# Nanobody replacements against an Actinoalloteichus phosphopantetheine-binding protein

Target, a phosphopantetheine-binding protein from Actinoalloteichus: MNHDHDHLENTLRDVLVSTLELGVPRDTVPARGLLDTLGLDSVSCVRFLLAVEREFDIEIGDEDLTPQLVDDLAVLADYVRARTSTANTG

Starting nanobody binder (VHH), numbered sequentially along the chain: QVQLAESGGGLVQAGGSLRLSCAASGRLLAFYKMGWFRQAPGKERDFVAGIIVRYGTTYYADSVKGRFTITRDNYKNTLYLQMDSLKPEDTAVYYCKGITFDTSRREWVNVWGQGTLVTVSS

A model of the two together, with the target as the first chain:
Amino acid sequence: MNHDHDHLENTLRDVLVSTLELGVPRDTVPARGLLDTLGLDSVSCVRFLLAVEREFDIEIGDEDLTPQLVDDLAVLADYVRARTSTANTG
Amino acid sequence: QVQLAESGGGLVQAGGSLRLSCAASGRLLAFYKMGWFRQAPGKERDFVAGIIVRYGTTYYADSVKGRFTITRDNYKNTLYLQMDSLKPEDTAVYYCKGITFDTSRREWVNVWGQGTLVTVSS
């Protein structure tokens, strides 16, 4: 479980760093507490999720929108994996 | 502070057309999704049309398919609803909605406009 998440979480770190132009190595991005650690504002959170949808060609349903999707990379990685491995028809 | 403001409502005869606008005013929310809802007198607020900002993909309630068209002008940050072939059953207050993330509340939130009245006479 740990190694499967490492690859996808690092891809999500790349998306975050690139999308928000953070200018830091991806390994400095924490797995959780992103809102406080990176000082994310509303625009950044929306842009991040939109970039994730583009990167993985998924749609995040309204009922699935939780604060953790923009604050916790493990939660986001689990969501992405579920949508790309079994039912990515959208 | 961001508010959504609808305009373009009014009185129109059945078979006529109206175009509603929804403008964001104030500072900086990026919207993940936007849409139109309506509330007829004595009824619940119902979904009319929505748009997914990333793809421009549109969704419509069955009752308006083929008659209403939702569009977004990203340059003006304005949402539109073109309403054609209007029926008396379309009479309602129309509301614009956007979904965004509120960092101070740490929640995904709906931002609603004040509404614009559309009256379709028979």
């Amino acid at each position: 479980m740990n190694h499967d998440h490492d690859h996808l979480e690092n891809t999500l770190r790349d998306v975050l760093v690139s999308t928000l132009e953070l200018g830091v190595p991806r390994d400095t991005v924490p797995a959780r507490g992103l809102l406080d650690t990176l000082g994310l504002d509303s625009v950044s959170c929306v842009r991040f999720l939109l970039a994730v949808e583009r990167e993985f060609d998924i749609e995040i349903g309204d009922e699935d929108l939780t604060p953790q999707l923009v604050d916790d990379l493990a939660v986001l990685a689990d969501y992405v994996r579920a949508r790309t491995s079994t039912a990515n028809t959208g | 502070q961001v508010q959504l403001a609808e305009s373009g409502g009014g009185l129109v005869q059945a078979g006529g057309s109206l175009r509603l606008s929804c403008a964001a005013s104030g500072r900086l929310l990026a919207f993940y999704k936007m849409g139109w809802f309506r509330q007829a007198p004595g009824k619940e607020r119902d979904f009319v049309a929505g748009i997914i900002v990333r793809y421009g993909t549109t969704y419509y309630a069955d009752s308006v398919k083929g008659r209403f068209t939702i569009t977004r002008d990203n340059y003006k940050n304005t949402l539109y609803l073109q309403m054609d072939s209007l029926k008396p059953e379309d009479t309602a207050v129309y509301y614009c909605k956007g979904i965004t993330f509120d960092t101070s509340r740490r929640e995904w939130v709906n931002v609603w406009g004040q509404g614009t009245l559309v009256t379709v006479s028979s």

All structures and binding effects here are model predictions, and experiments might show something different.

## Trial 1: L28Y/F31S

In the binder's CDR1, L28 rested against target V43, while F31 only grazed target V46. Variant L28Y/F31S had a predicted affinity about equal to that of the starting design, which remained the working design.

Neither new residue kept a steady contact. Elsewhere, binder Y32 and Y55 gained contacts with target V46 and L50, respectively, while Y32 lost a hydrogen bond and binder I52 left target E59. The original side chains probably contributed little, although these shifts may have masked a loss.

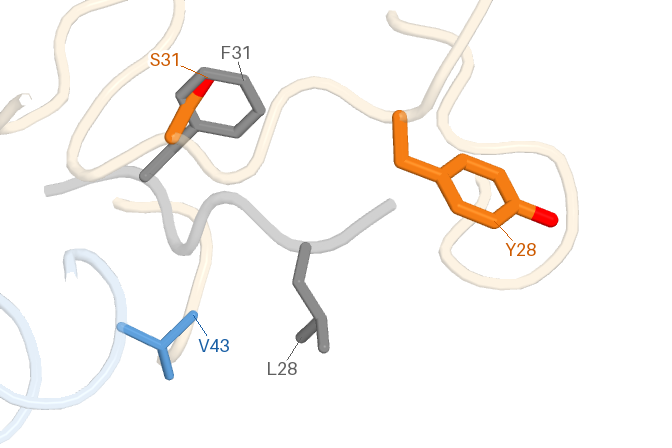
L28Y/F31S near target V43, with old side chains in gray, new ones in orange and target residues in blue. Each close-up shows one of several predicted models, with close polar atoms joined by dashes; only those that persist from model to model count as bonds in the text.

## Trial 2: F101Y

Binder F101, in CDR3, sat among target L35, C45, P67 and V70, and its backbone formed a hydrogen bond with target S42. With F101Y, predicted binding weakened sharply, and the replacement was dropped.

The variant could not be placed reliably on the target. Tyrosine adds only a hydroxyl group, but this largely nonpolar pocket may have offered it neither room nor a hydrogen-bonding partner.

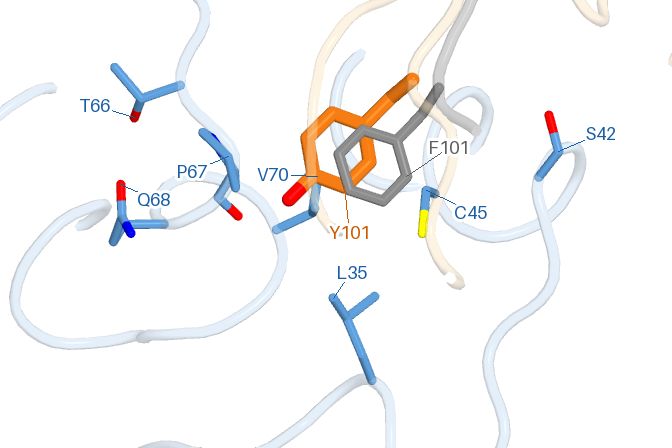
F101Y overlaid on the earlier pose, among target L35, S42, C45, P67 and V70.

## Trial 3: K33N

Binder K33, in CDR1, lay against target D62 and formed a salt bridge with it. Under K33N, predicted binding to the target was much worse, so lysine stayed.

No dependable binding arrangement emerged. Asparagine is shorter and uncharged, which suggests that this acidic target loop needed a partner with both reach and positive charge.

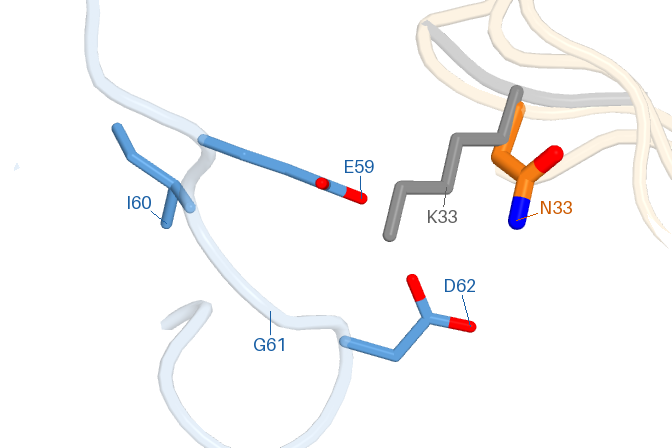
K33N overlaid on the earlier pose, beside target E59, I60, G61 and D62.

## Trial 4: A30W

The methyl group of binder A30, in CDR1, nestled against V43 and V46 on a target helix. A30W greatly weakened predicted binding and was discarded.

The position of the variant on the target was uncertain. Although tryptophan can suit a hydrophobic surface, its large ring system probably could not fit where alanine had approached the helix so closely.

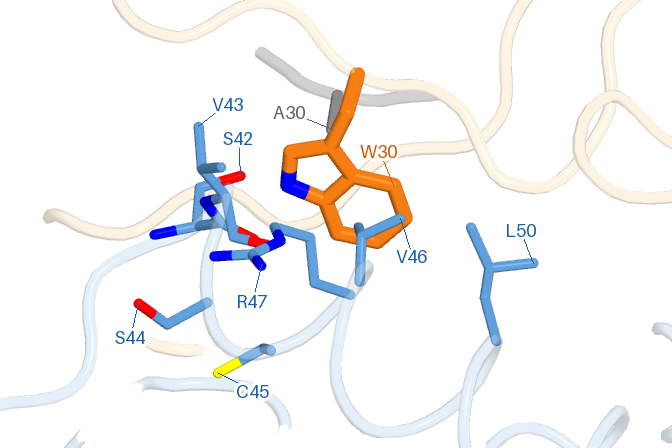
A30W overlaid on the earlier pose, near target S42, V43, V46 and R47.

## Trial 5: R54Y/W108L

Binder R54, in CDR2, touched target E53 and the target's own R54, bringing two positive charges together. Binder W108, in CDR3, covered target V46, L49, L65 and T66 and hydrogen-bonded to the T66 backbone. The R54Y/W108L variant lost much of its predicted affinity and was not kept.

It yielded no trustworthy complex. Removing tryptophan's broad contact was a plausible cause, but this trial alone could not separate the two replacements.

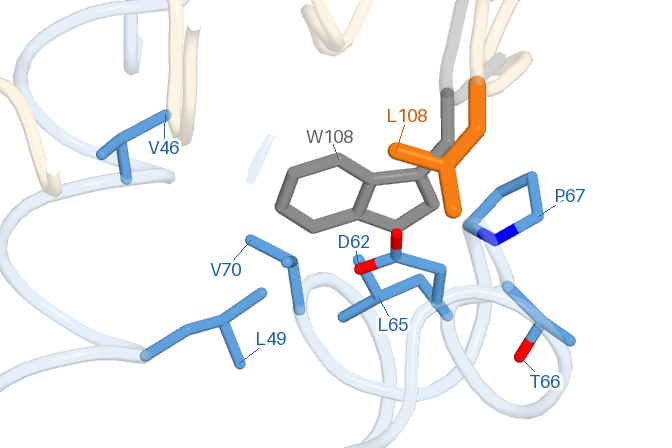
W108L among target V46, L49, L65 and T66.

## Trial 6: R106Q

Binder R106, in CDR3, leaned on target L35 and formed a salt bridge with target D36. Variant R106Q roughly matched the working design in predicted affinity, and arginine was retained.

Q106 preserved the L35 contact and hydrogen-bonded to D36, while binder T103 gained a contact with target S42. A fairly long polar side chain apparently served here even without a charge.

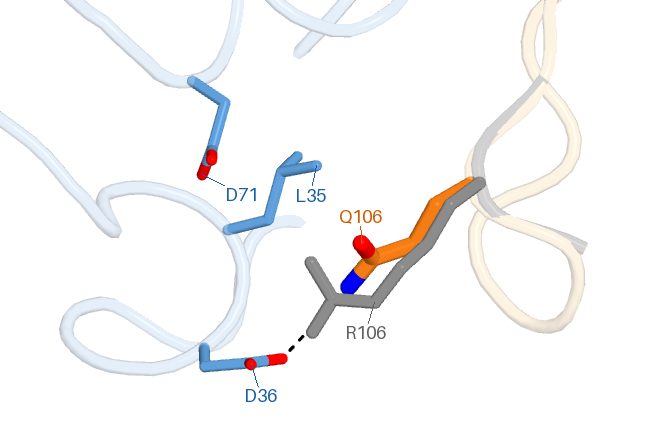
R106Q beside target L35, D36 and D71.

## Trial 7: I52V

Binder I52, in CDR2, made contact with target E59. With I52V, predicted binding held steady, and the working design did not change.

The shorter valine had no persistent target contact. The meeting of a hydrocarbon side chain with a charged glutamate had probably been worth little.

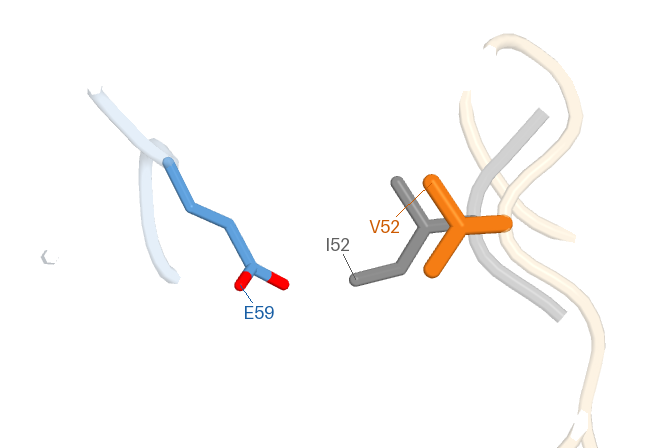
I52V near target E59.

## Trial 8: I52L/W108L

This trial altered binder I52, next to target E59, together with binder W108, which spanned target V46, L49, L65 and T66. Under I52L/W108L, predicted binding was far worse, and both replacements were set aside.

The binder had no well-defined placement. Suspicion fell on W108L, which was shared with trial 5, particularly as position 52 had tolerated valine. An effect of I52L could not be excluded.

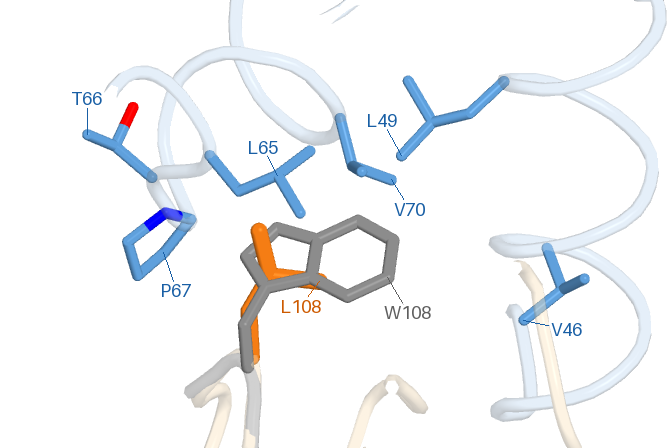
W108L with target V46, L49, L65, T66, P67 and V70.

## Trial 9: F31H/R106V

Binder F31 lightly brushed target V46, and binder R106 engaged target L35 and D36. F31H/R106V severely weakened predicted binding and was not carried forward.

No reliable complex was obtained. Unlike arginine or glutamine, the short, branched valine cannot hydrogen-bond to D36 through its side chain, which might explain the loss. Histidine at position 31 might also have contributed, since neither replacement was tested alone.

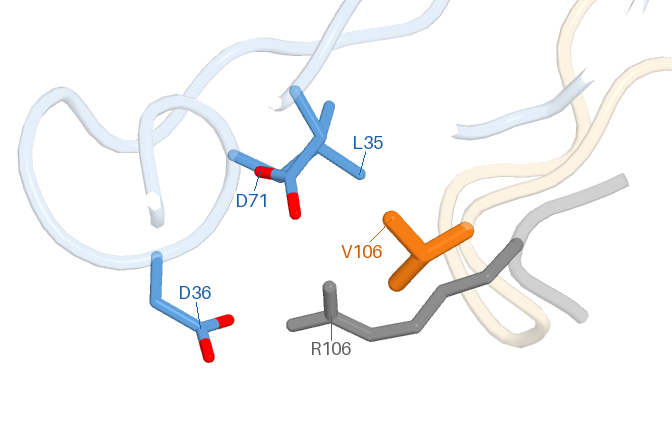
R106V overlaid on the earlier pose, beside target L35, D36 and D71.

## Trial 10: I99V

Binder I99, in CDR3, made only marginal contact with target D62 and L65. The I99V variant kept about the same predicted affinity, and isoleucine stayed in place.

V99 remained in faint contact with L65 alone. The deleted methyl group seemingly provided little of the interface in this design.

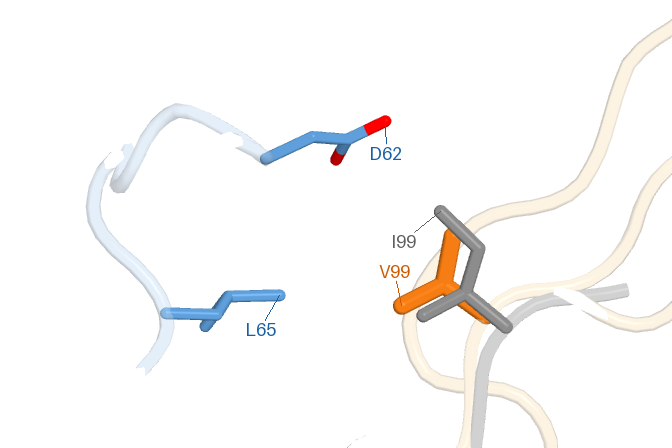
I99V near target D62 and L65.

## Trial 11: R54D

Binder R54 still lay against target E53 and close to the like charge of target R54. Variant R54D had higher predicted affinity and became the working design.

D54 touched target L50, and binder Y32 gained a contact with target V46. The aspartate formed no salt bridge, so the benefit more likely came from relieving repulsion between the two arginines than from a new charge pair.

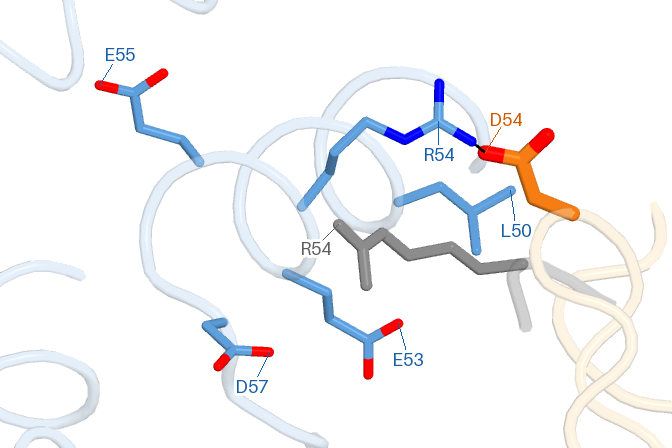
Binder R54D near target L50, E53 and R54.

## Trial 12: W108R

Binder W108 lay across target V46, L49, L65 and T66, with its hydrogen bond to the T66 backbone. With W108R, predicted binding fell steeply, so tryptophan was retained.

The modelled complex was unreliable. Arginine is large and can donate hydrogen bonds, but its flexible, charged side chain was probably a poor substitute for a flat ring on this hydrophobic patch.

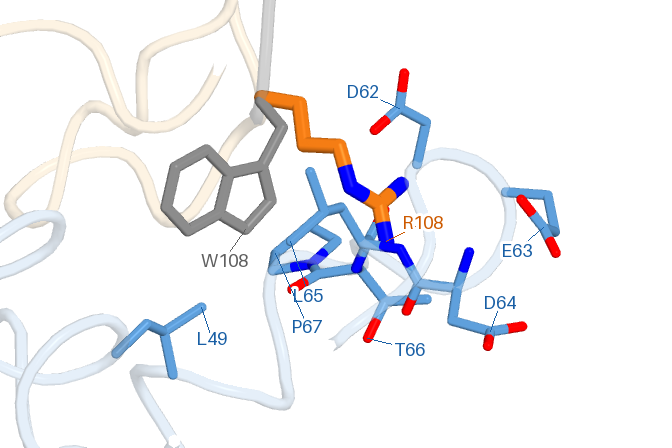
W108R overlaid on the earlier pose, near target L49, D62, L65 and T66.

## Trial 13: W108L

Binder W108, with the same contacts to target V46, L49, L65 and T66, was now changed to leucine on its own. Under W108L, predicted binding to the target was much worse, and the working design stood.

Once more the binder could not be positioned with confidence. This replacement was damaging by itself and could account for trials 5 and 8. Hydrophobicity alone was apparently insufficient, as leucine lacks both the breadth of the indole ring and its hydrogen-bond donor.

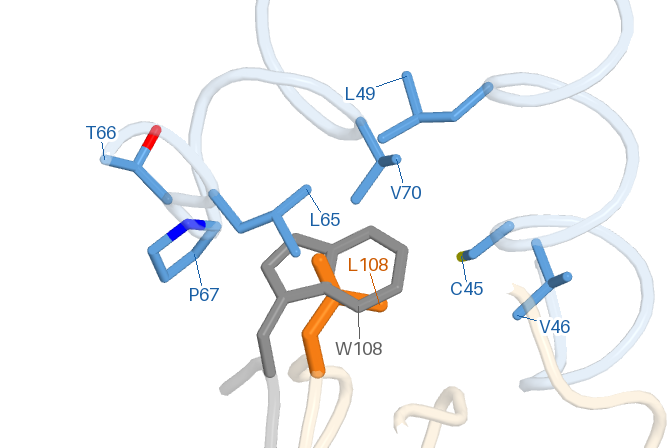
W108L among target C45, V46, L49, L65 and T66.

## Trial 14: F101I

Binder F101 occupied the pocket of target L35, C45, P67 and V70 and held its backbone hydrogen bond to target S42. F101I left predicted binding essentially unchanged and was not adopted.

I101 kept that hydrogen bond and touched only S42 and C45. Binder R106 gained a salt bridge with target D71, while binder W108 lost contact with target V46. Taken with trial 2, this suggested that the pocket accepted a smaller nonpolar residue far more readily than a longer one with a polar tip.

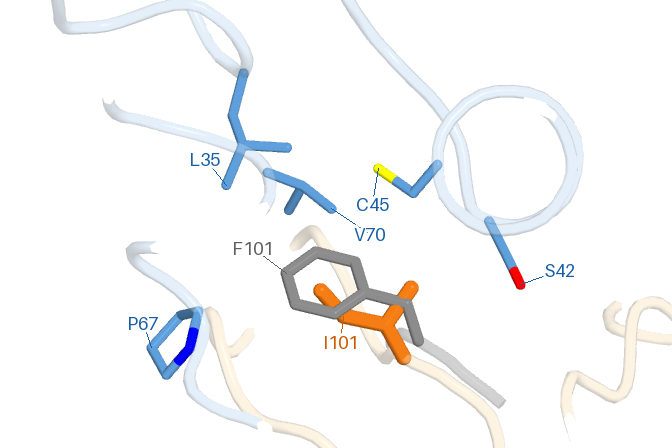
F101I among target L35, S42, C45, P67 and V70.

## Trial 15: Y32F/K33R

In the working design's CDR1, Y32 contacted target V46, L50, E53 and L65 and hydrogen-bonded to E53. Neighbouring K33 formed salt bridges with target E59 and D62 and a hydrogen bond to the target I60 backbone. The Y32F/K33R variant gained predicted affinity and became the working design, with R54D retained.

F32 lay against target L49, L50, E53, I60 and L65. R33 kept the I60 hydrogen bond but now formed its salt bridge with E53. Phenylalanine may have fitted the nonpolar surface better while arginine took over the pairing with E53, although neither replacement could be credited separately.

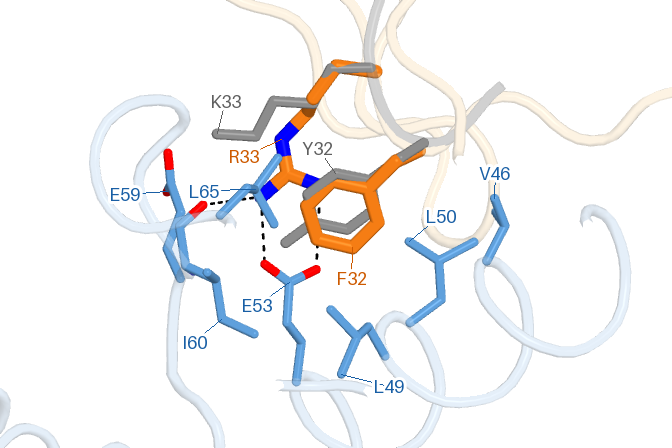
Y32F/K33R with target V46, L49, L50, E53, E59, I60 and L65.

## Trial 16: L29D

Binder L29, in CDR1, only skimmed target S42. Variant L29D showed increased predicted affinity and was carried forward as the working design.

D29 and binder R27 both came against target V43. Binder R33 added a salt bridge with target D62, and binder I52 reached target L50. Meanwhile, binder A30 left target V43 and V46, and binder Y59 lost its hydrogen bond to target E59. An aspartate beside a valine does not readily explain the gain, which may instead have come from the loop settling differently.

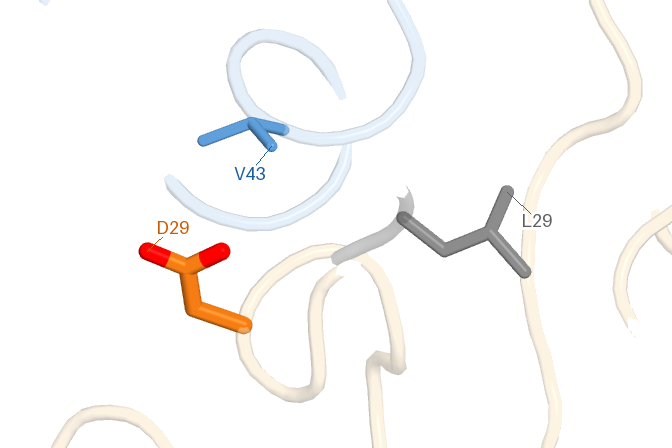
L29D near target V43, with the previous binder overlaid on the new pose.

## Trial 17: D54Y

Binder D54 now made only slight contact with target R47 and L50. With D54Y, predicted binding stayed about level, and aspartate was kept.

Y54 made fuller contact with both residues, while binder W108 lost a contact with target C45. That a neutral ring served as well as aspartate supported the inference that removing the positive charge had mattered most in trial 11.

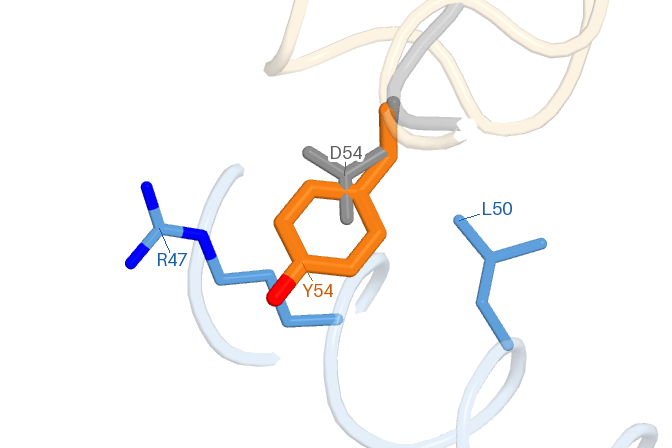
D54Y beside target R47 and L50.

## The final design

The best design carried L29D/Y32F/K33R/R54D. Its predicted binding was far better than that of the starting design, and its interface was modelled with confidence.

Final binder sequence: QVQLAESGGGLVQAGGSLRLSCAASGRLDAFFRMGWFRQAPGKERDFVAGIIVDYGTTYYADSVKGRFTITRDNYKNTLYLQMDSLKPEDTAVYYCKGITFDTSRREWVNVWGQGTLVTVSS

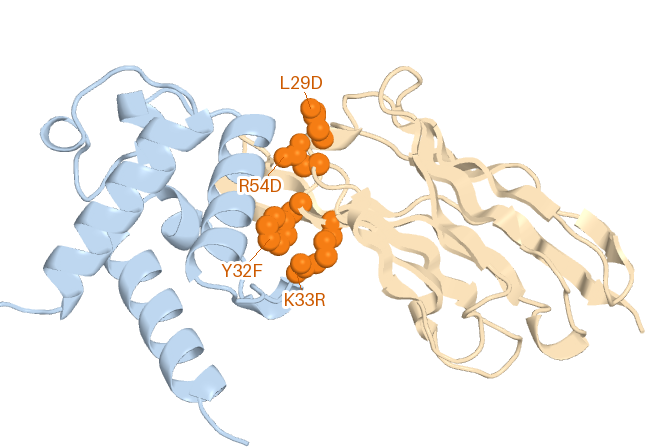
The whole final complex, with the target in pale blue, the binder in pale orange and the side chains that differ from the start as orange spheres.

## What the predictions favored

The predictions favored a hydrophobic core supplied by binder positions 108, 101 and 32. Position 108 needed tryptophan, among the residues tried, to cover target C45, V46, L49 and L65 and hydrogen-bond to the T66 backbone. Position 101 suited phenylalanine or isoleucine near target C45, with a backbone hydrogen bond to S42. Position 32 held an aromatic ring against target L49, L50, I60 and L65, with phenylalanine favored in combination with binder R33.

Around this core, binder position 33 called for a long, positive side chain facing target E53 and D62, and binder K97 also paired with D62 in the final design. Binder position 106 accepted arginine or glutamine beside target D36. Aspartate was favored over leucine at binder position 29, and either aspartate or tyrosine served at 54. Binder positions 52 and 99 tolerated trimming to valine when tested.

The binder features to avoid, according to the predictions, were leucine or arginine at 108, tyrosine at 101, asparagine at 33, tryptophan at 30, the F31H/R106V combination, and a positive charge at 54 beside the target's own arginine.